Antibody substitutions against nitrogen regulatory protein P-II

The target is nitrogen regulatory protein P-II from Rhodospirillales: METHRRKRVEIVVERARAPTILGRIRELGATGYTLIPDVSGQGHRGMMGGGEVFDTYRTVMILVIAHEDLARTLLAEIHALLENYTGIVYLSDVEVVRADHF

The starting antibody Fv, numbered sequentially along each chain: VH: EVQLQQSGVELVRAGSSVKMSCKASGYTVTDYVMNWVKQRPGQGLEWIGYNFPEFGLLTYNEKFKGKTTLTVDKSSNTAYMQLRSLTSEDSAVYFCARDDGGNGDEALVYWGQGTTLTVSS VL: DIQMTQIPSSLSASLGDRVSISCRASQDVSNNLNWYQQKPDGTIKLLIYFSKYLQSGVPSRFSGSGSGTDYSLTISNLEQEDIATYFCQQDFGEPKTFGGGTKLEIK

Predicted starting complex, target first:
């Protein structure tokens, strides 16, 4: 099976920020995304998002698969957007089967 | 220029439903987050929820779940809010408001003029 | 929900005065704090976003400051057109919540 290398941009952020993040990734040229609602985690202000124990946080994960140059741009731009918010953005390496989709 | 034109004064009976409109001009209504805000006479502002149709995001303040339905019609470039099972506590001015979405803030930049709802028994 | 406490609830001042309105959040909102003006005819506009940035078209006599849980709006050189009700609003968490408002009058 033939595969192709891409980057996956992973964004974990308060739900309140999702519209801003999604709007920005569209503006930067991302053509697709995956939104995972109600993600849980642990951070400085208690656990991040999800579950019944978190105060005002709801946490979501946004995933974008892109070529390296776009992925690096997304990383930098989303990091800047998260300057004053609770959230993280990072990259991982992935292999995809359908090069035309990604 | 961006403008939000809301439907006019509504006088409705308790127990019925009402659907009010917010017609957008100067942009495509599906491209930005549309918020709705309630103001009762002599009281502050309450956020009802938002719709961001391009990404399928729809969020309600828990206080308004079951009471409200937010929809958007792209062909008429109009957002709608429906309130059901009306009571006197629903008598208020209702605003639609759009954030700017693209610069890392979520402040409500553009506001409609408000729709005054009066619920009669 | 994040509670927003706004003080004072009403304010009477003279033309040319400098006034300040206080807004306290029940938890740290990390500068995700906006200020709105509602004119007597009911129209609302944004004044300040992200605690301190002046919205386009808003006079520079308006300024915002604060951090964490404590924020303020300052109006310098008060003018007739500043007669309005002012609201703070946090958008750090959901639901978005507003302060109770400050009604400003000119005596």

Every structure and binding outcome here is predicted, not measured.

Do heavy E54Q and F55Y do anything to binding at all?

Result: Yes, they weaken it in the prediction. These CDR-H2 substitutions remove a negative charge and add a hydroxyl to an aromatic ring. Neither design docks convincingly, so contacts cannot explain the drop. The starting design remains the template, the best so far, on which the next step builds.

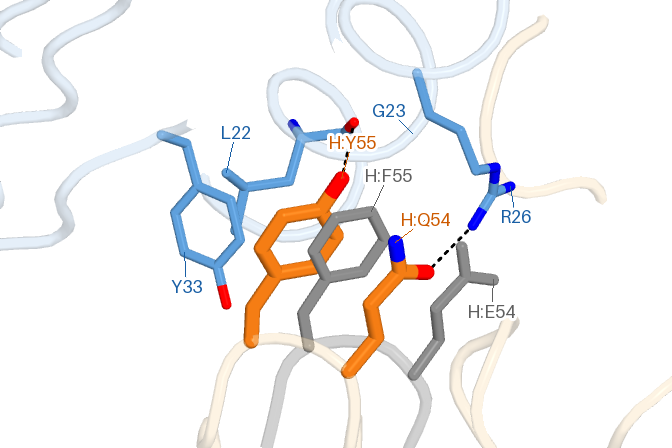
Heavy E54Q and F55Y with target L22, G23, R26 and Y33; old side chains are gray, new ones orange and target residues blue. Here and below, any dashes link polar atoms that lie close in one sampled model; some don't hold up in repeat predictions, and the text doesn't count them.

Is the effect of heavy G102P and D105P on predicted affinity positive, negative, or null?

Result: Positive. A credible pose appears, with heavy P102 resting on target G23 and hydrogen bonding through its backbone to R24, both in a helix. Heavy P105 makes no lasting contact. Proline restricts the backbone, so the pair may hold CDR-H3 in a suitable shape, though their contributions cannot be separated. Both enter the template.

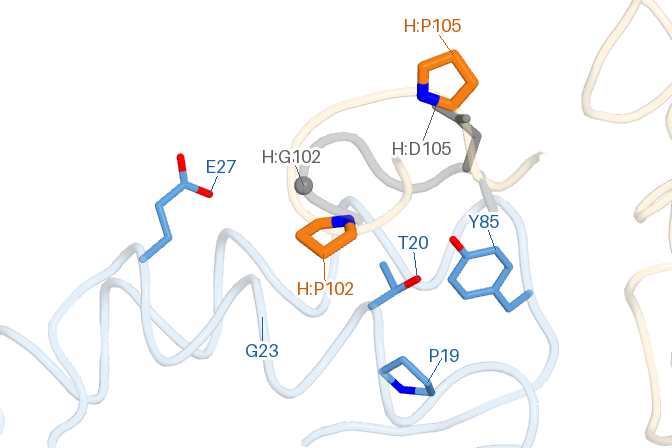
Heavy G102P and D105P with target P19, T20, G23, E27 and Y85.

What does light G93T do to the modelled strength of the complex?

Result: Strengthens it. The CDR-L3 glycine only grazes target A16, whereas threonine offers a hydroxyl and hydrogen bonds to E14. Light F92 gains a backbone hydrogen bond to target R17 as light N32 loses its bond there, and heavy L57 and N103 settle against target A18 and E27. The benefit may therefore include a better overall fit. The substitution stays.

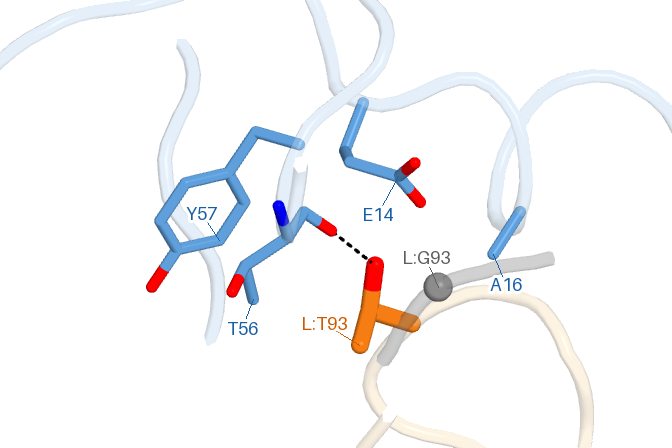
Light G93T with target E14, A16, T56 and Y57.

Do heavy D31S and light D91T change predicted binding at all?

Result: Yes, they strengthen it. Heavy 31, in CDR-H1, keeps its backbone hydrogen bond to target R26. Light 91, in CDR-L3, keeps one to R17 but surrenders its salt bridge. In CDR-H3, heavy P102 takes over from N103 in packing against target E27, N103 bonds to R24, and heavy E106 loses packing on T20 and a bond to Y85. This mixed exchange does not clearly explain the gain, but neither aspartate appears essential. Both substitutions carry forward.

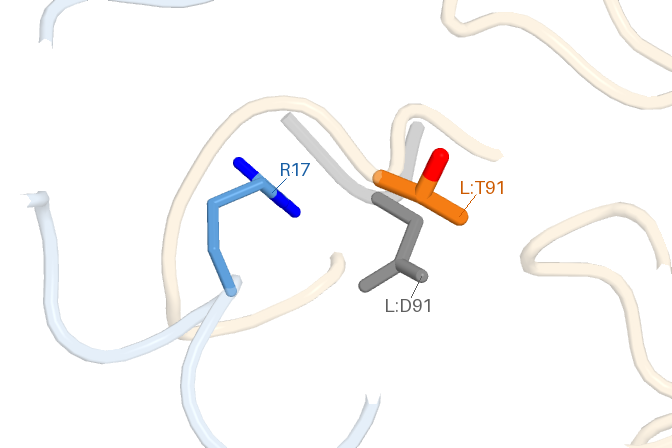
Light D91T with target R17.

Is the computed effect of heavy V109A and light N32F positive, negative, or null?

Result: Null. Heavy 109, in CDR-H3, has no stable target contact either way. In CDR-L1, phenylalanine gives up the asparagine's hydrogen bond to target Y85 but packs against both Y85 and R17. Extra packing may offset the lost bond. The template is unchanged.

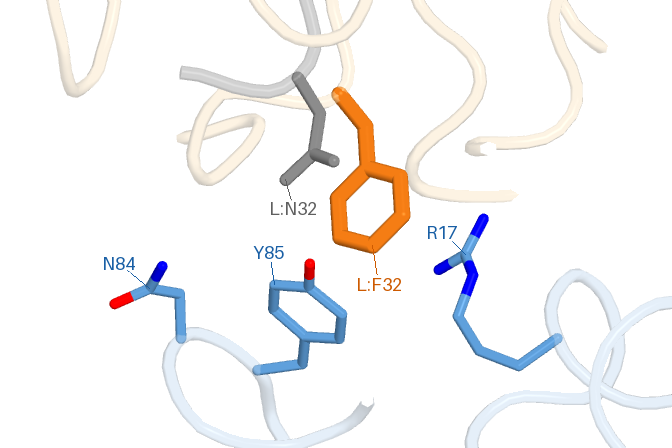
Light N32F with target R17, N84 and Y85.

What do light E94D and P95V do to the predicted strength of the complex?

Result: They strengthen it. In CDR-L3, the shorter aspartate retains the salt bridge to target R15 and packing on A16, and now also packs against R15. Heavy Y50 and T59 gain hydrogen bonds to that arginine, suggesting that the shorter acid positions it where both chains can reach. Light V95 makes no steady contact, but replacing proline could also reshape the loop. Hydrogen bonds are lost from heavy F55 to target Y33, heavy N103 to E27, and light T93 to E14. Both substitutions join the template.

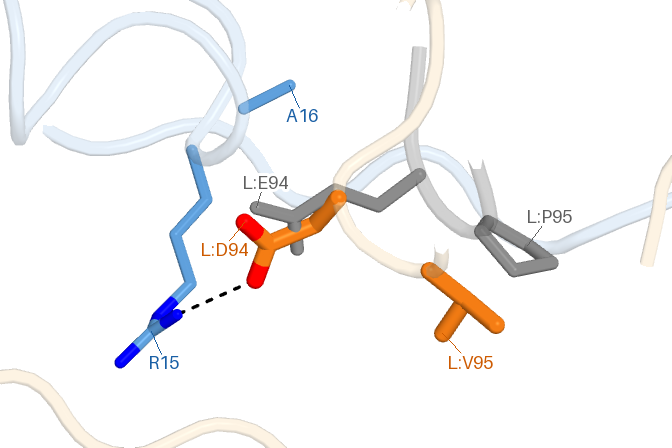
Light E94D and P95V with target R15 and A16.

Do heavy F55I and P102F do anything to binding?

Result: Yes, they are predicted to weaken it sharply. The variant has no reliable pose. In the template, heavy F55 covers target L22, G23, R26 and Y33, while heavy P102 fits against G23, R24 and E27. Isoleucine may cover too little, or phenylalanine may crowd the helix and loosen CDR-H3. Neither is kept.

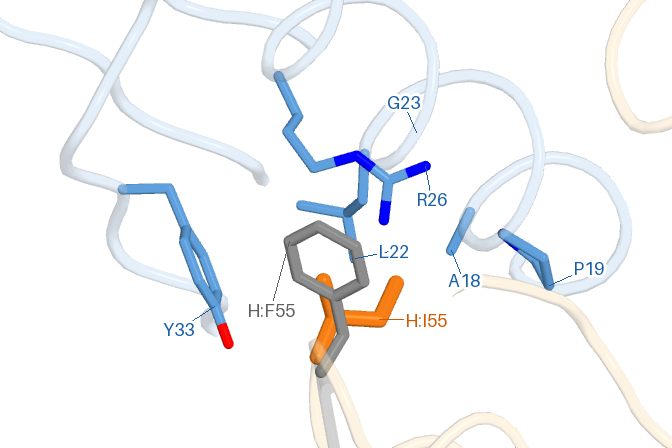
Heavy F55I, overlaid on the template's pose, with target A18, P19, L22, G23, R26 and Y33.

Is the effect of heavy F55Q and E106D on modelled affinity positive, negative, or null?

Result: Strongly negative. Again no dependable pose emerges. Glutamine puts a polar amide where the ring packed. Heavy E106 forms a salt bridge with target R17 and a hydrogen bond to T20, and aspartate may be too short to do both. Either could be responsible, and the template stands.

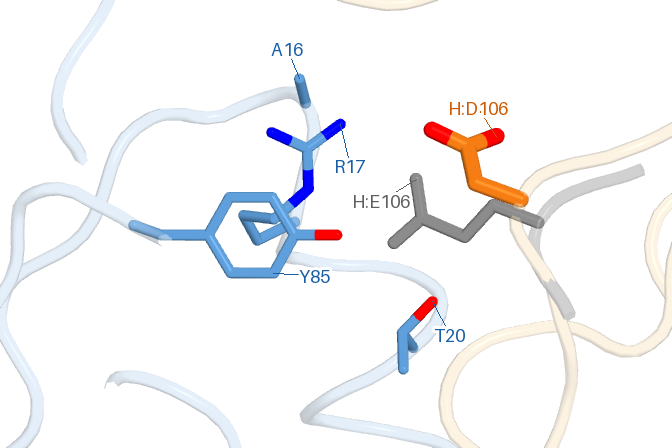
Heavy E106D, overlaid on the template's pose, with target A16, R17, T20 and Y85.

What does light D94S do to the strength of the complex?

Result: Weakens it greatly in the model. This substitution alone leaves the antibody without a convincing pose. Serine can hydrogen bond but cannot replace the salt bridge to target R15, which suggests that this charge pair anchors the interface. The aspartate stays.

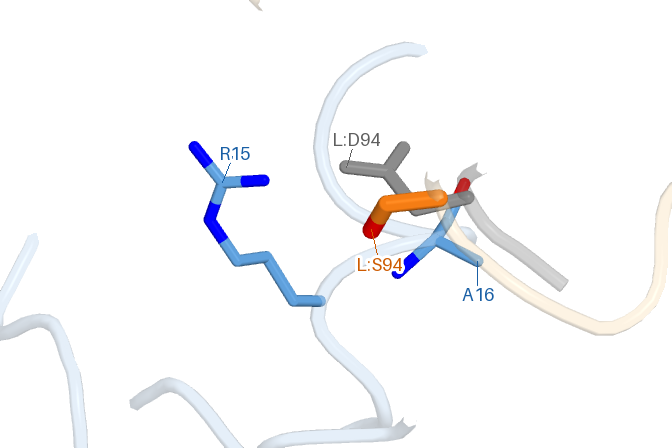
Light D94S with target R15 and A16.

Do heavy F52Y and light D94V affect predicted binding at all?

Result: Yes, they weaken it greatly. Heavy 52, in CDR-H2, still packs on target P19, and valine still touches R15 and A16, but the salt bridge is gone. Hydrogen bonds from heavy Y50 to target R15 and light N32 to Y85 also disappear, while heavy E106 gains packing on R17. Shape alone seems insufficient at light 94, although the tyrosine may share the blame. Both are discarded.

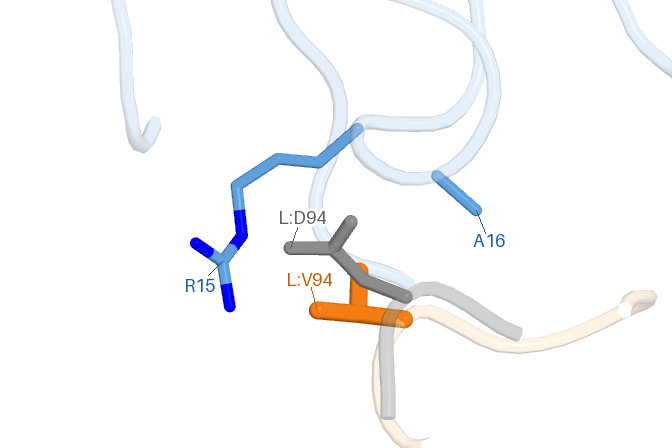
Light D94V with target R15 and A16.

Is the computed effect of light F50T and D94Q positive, negative, or null?

Result: Negative, by a wide margin. In CDR-L2, the small threonine loses phenylalanine's packing on target N84. Glutamine keeps touching R15 and A16 and bonds to the A16 backbone, but has no charge to pair with R15. Heavy Y50 loses its bond to that arginine too. Both substitutions plausibly cost something, and the template holds.

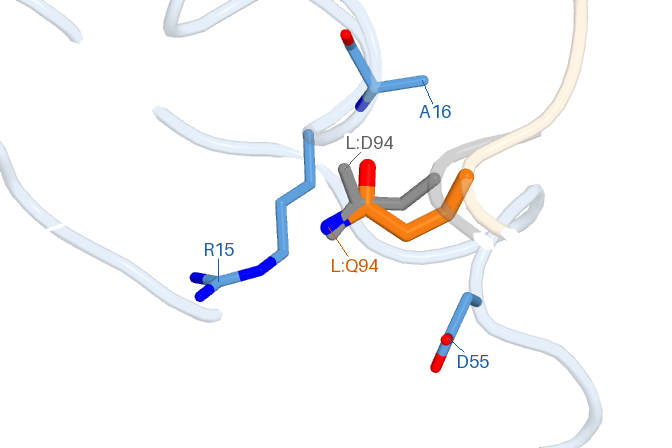
Light D94Q with target R15, A16 and D55.

What do heavy F52Y and E54V do to the predicted strength of the complex?

Result: They weaken it severely. The pose shifts, with heavy 52 moving from target P19 to L35 in a strand, and heavy 54 leaving R26 for P37. Heavy S31, Y50 and L57 lose contacts with target R26, R15 and A18. Valine cannot form glutamate's salt bridge to R26, which may have held CDR-H2 on the helix, though the tyrosine's part is unresolved. Neither carries forward.

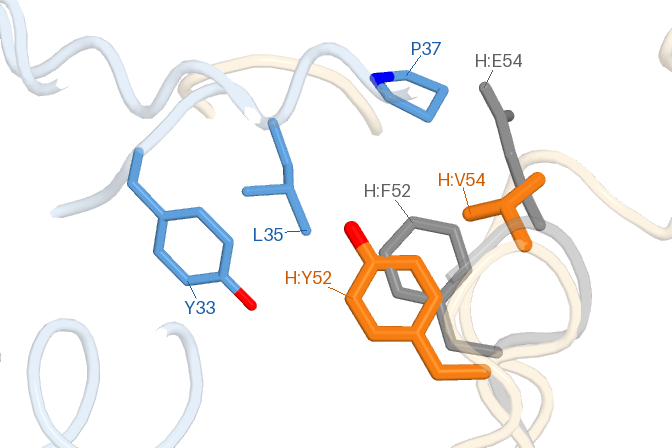
Heavy E54V and F52Y, with the template overlaid on the variant's pose, beside target Y33, L35 and P37.

Do heavy F55L and light F92T do anything to binding?

Result: Yes, the prediction is much weaker. Leucine retains target L22 and Y33 but misses G23 and R26. In CDR-L3, threonine loses the packing on target Y57 and the backbone bond to R17, merely brushing E14, A16 and R17. Heavy L57 also leaves target A18, and light N32 loses its bond to Y85. Smaller side chains seem to leave both patches underfilled. The template keeps its rings.

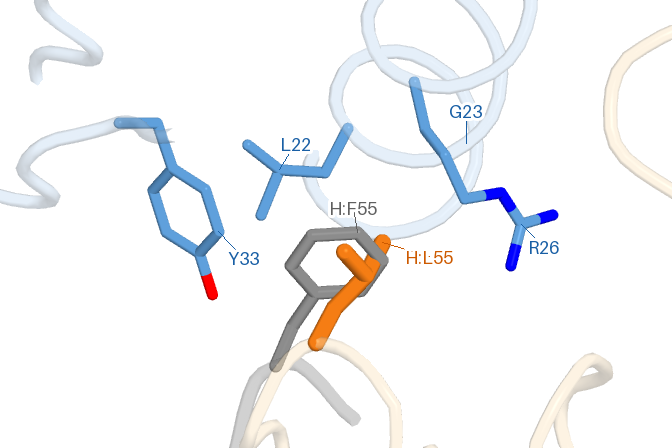
Heavy F55L with target L22, G23, R26 and Y33.

Is the effect of light Q27L and D94Q on expected affinity positive, negative, or null?

Result: Negative. Light 27, in CDR-L1, loses only a glancing contact with target Y57. Glutamine at light 94 again bonds to the A16 backbone without a salt bridge, and both heavy Y50 and T59 lose their bonds to R15. The missing charge is the likelier cause. The drop is milder than with light F50T, hinting that light F50 contributes too. The template is retained.

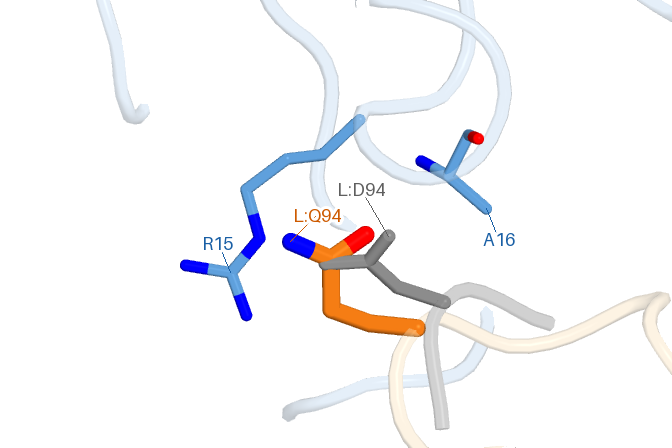
Light D94Q with target R15 and A16.

What do heavy E54M and E106R do to the modelled strength of the complex?

Result: They weaken it drastically. No trustworthy pose remains. Methionine removes the charge paired with target R26, while arginine puts a positive charge where glutamate paired with R17, probably causing repulsion. Their separate costs are unknown, and neither is adopted.

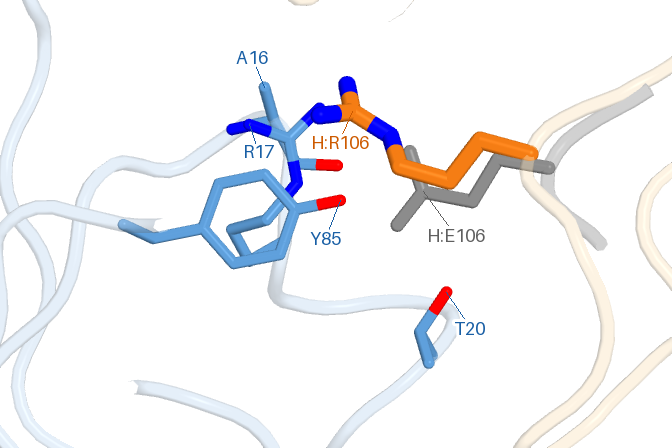
Heavy E106R, overlaid on the template's pose, with target A16, R17, T20 and Y85.

The best design carries heavy D31S, G102P and D105P with light D91T, G93T, E94D and P95V. It is predicted to bind far better than the start, with moderate confidence in its interface.

Its sequence is: VH: EVQLQQSGVELVRAGSSVKMSCKASGYTVTSYVMNWVKQRPGQGLEWIGYNFPEFGLLTYNEKFKGKTTLTVDKSSNTAYMQLRSLTSEDSAVYFCARDDGPNGPEALVYWGQGTTLTVSS VL: DIQMTQIPSSLSASLGDRVSISCRASQDVSNNLNWYQQKPDGTIKLLIYFSKYLQSGVPSRFSGSGSGTDYSLTISNLEQEDIATYFCQQTFTDVKTFGGGTKLEIK

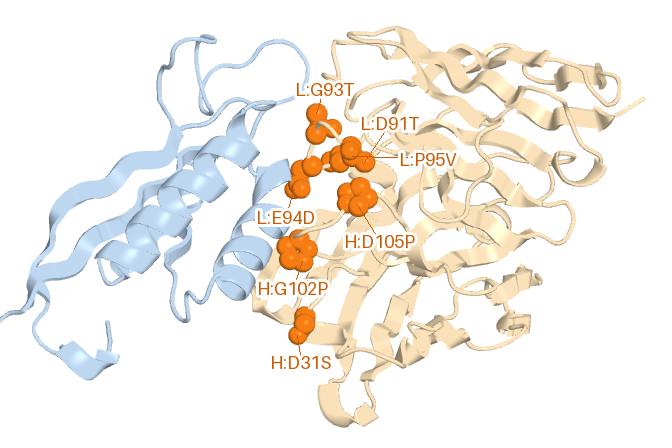
The final complex, with the target pale blue, the binder pale orange and side chains that differ from the start as orange spheres.

The predictions favor a binder that lies along the target helix from R15 to E27 and meets its arginines with well-placed acids. The clearest case is aspartate at light 94 facing target R15, supported by hydrogen bonds from heavy Y50 and T59. Glutamates at heavy 106 and 54 pair with target R17 and R26, though they were only changed alongside other residues. Not every nearby position needs an acid: heavy 31 and light 91 bond through their backbones and accept small polar side chains.

Around these charges, the models favor phenylalanine at heavy 55 over target L22 and Y33, heavy 52 on P19, light 92 on Y57 and light 50 on N84. They also favor the proline pair at heavy 102 and 105, and threonine over glycine at light 93. Avoid neutral residues at light 94. On the less certain evidence of paired substitutions, also avoid shrinking those aromatic rings, adding bulk at heavy 102, neutralizing heavy 54, and shortening or reversing the acid at heavy 106.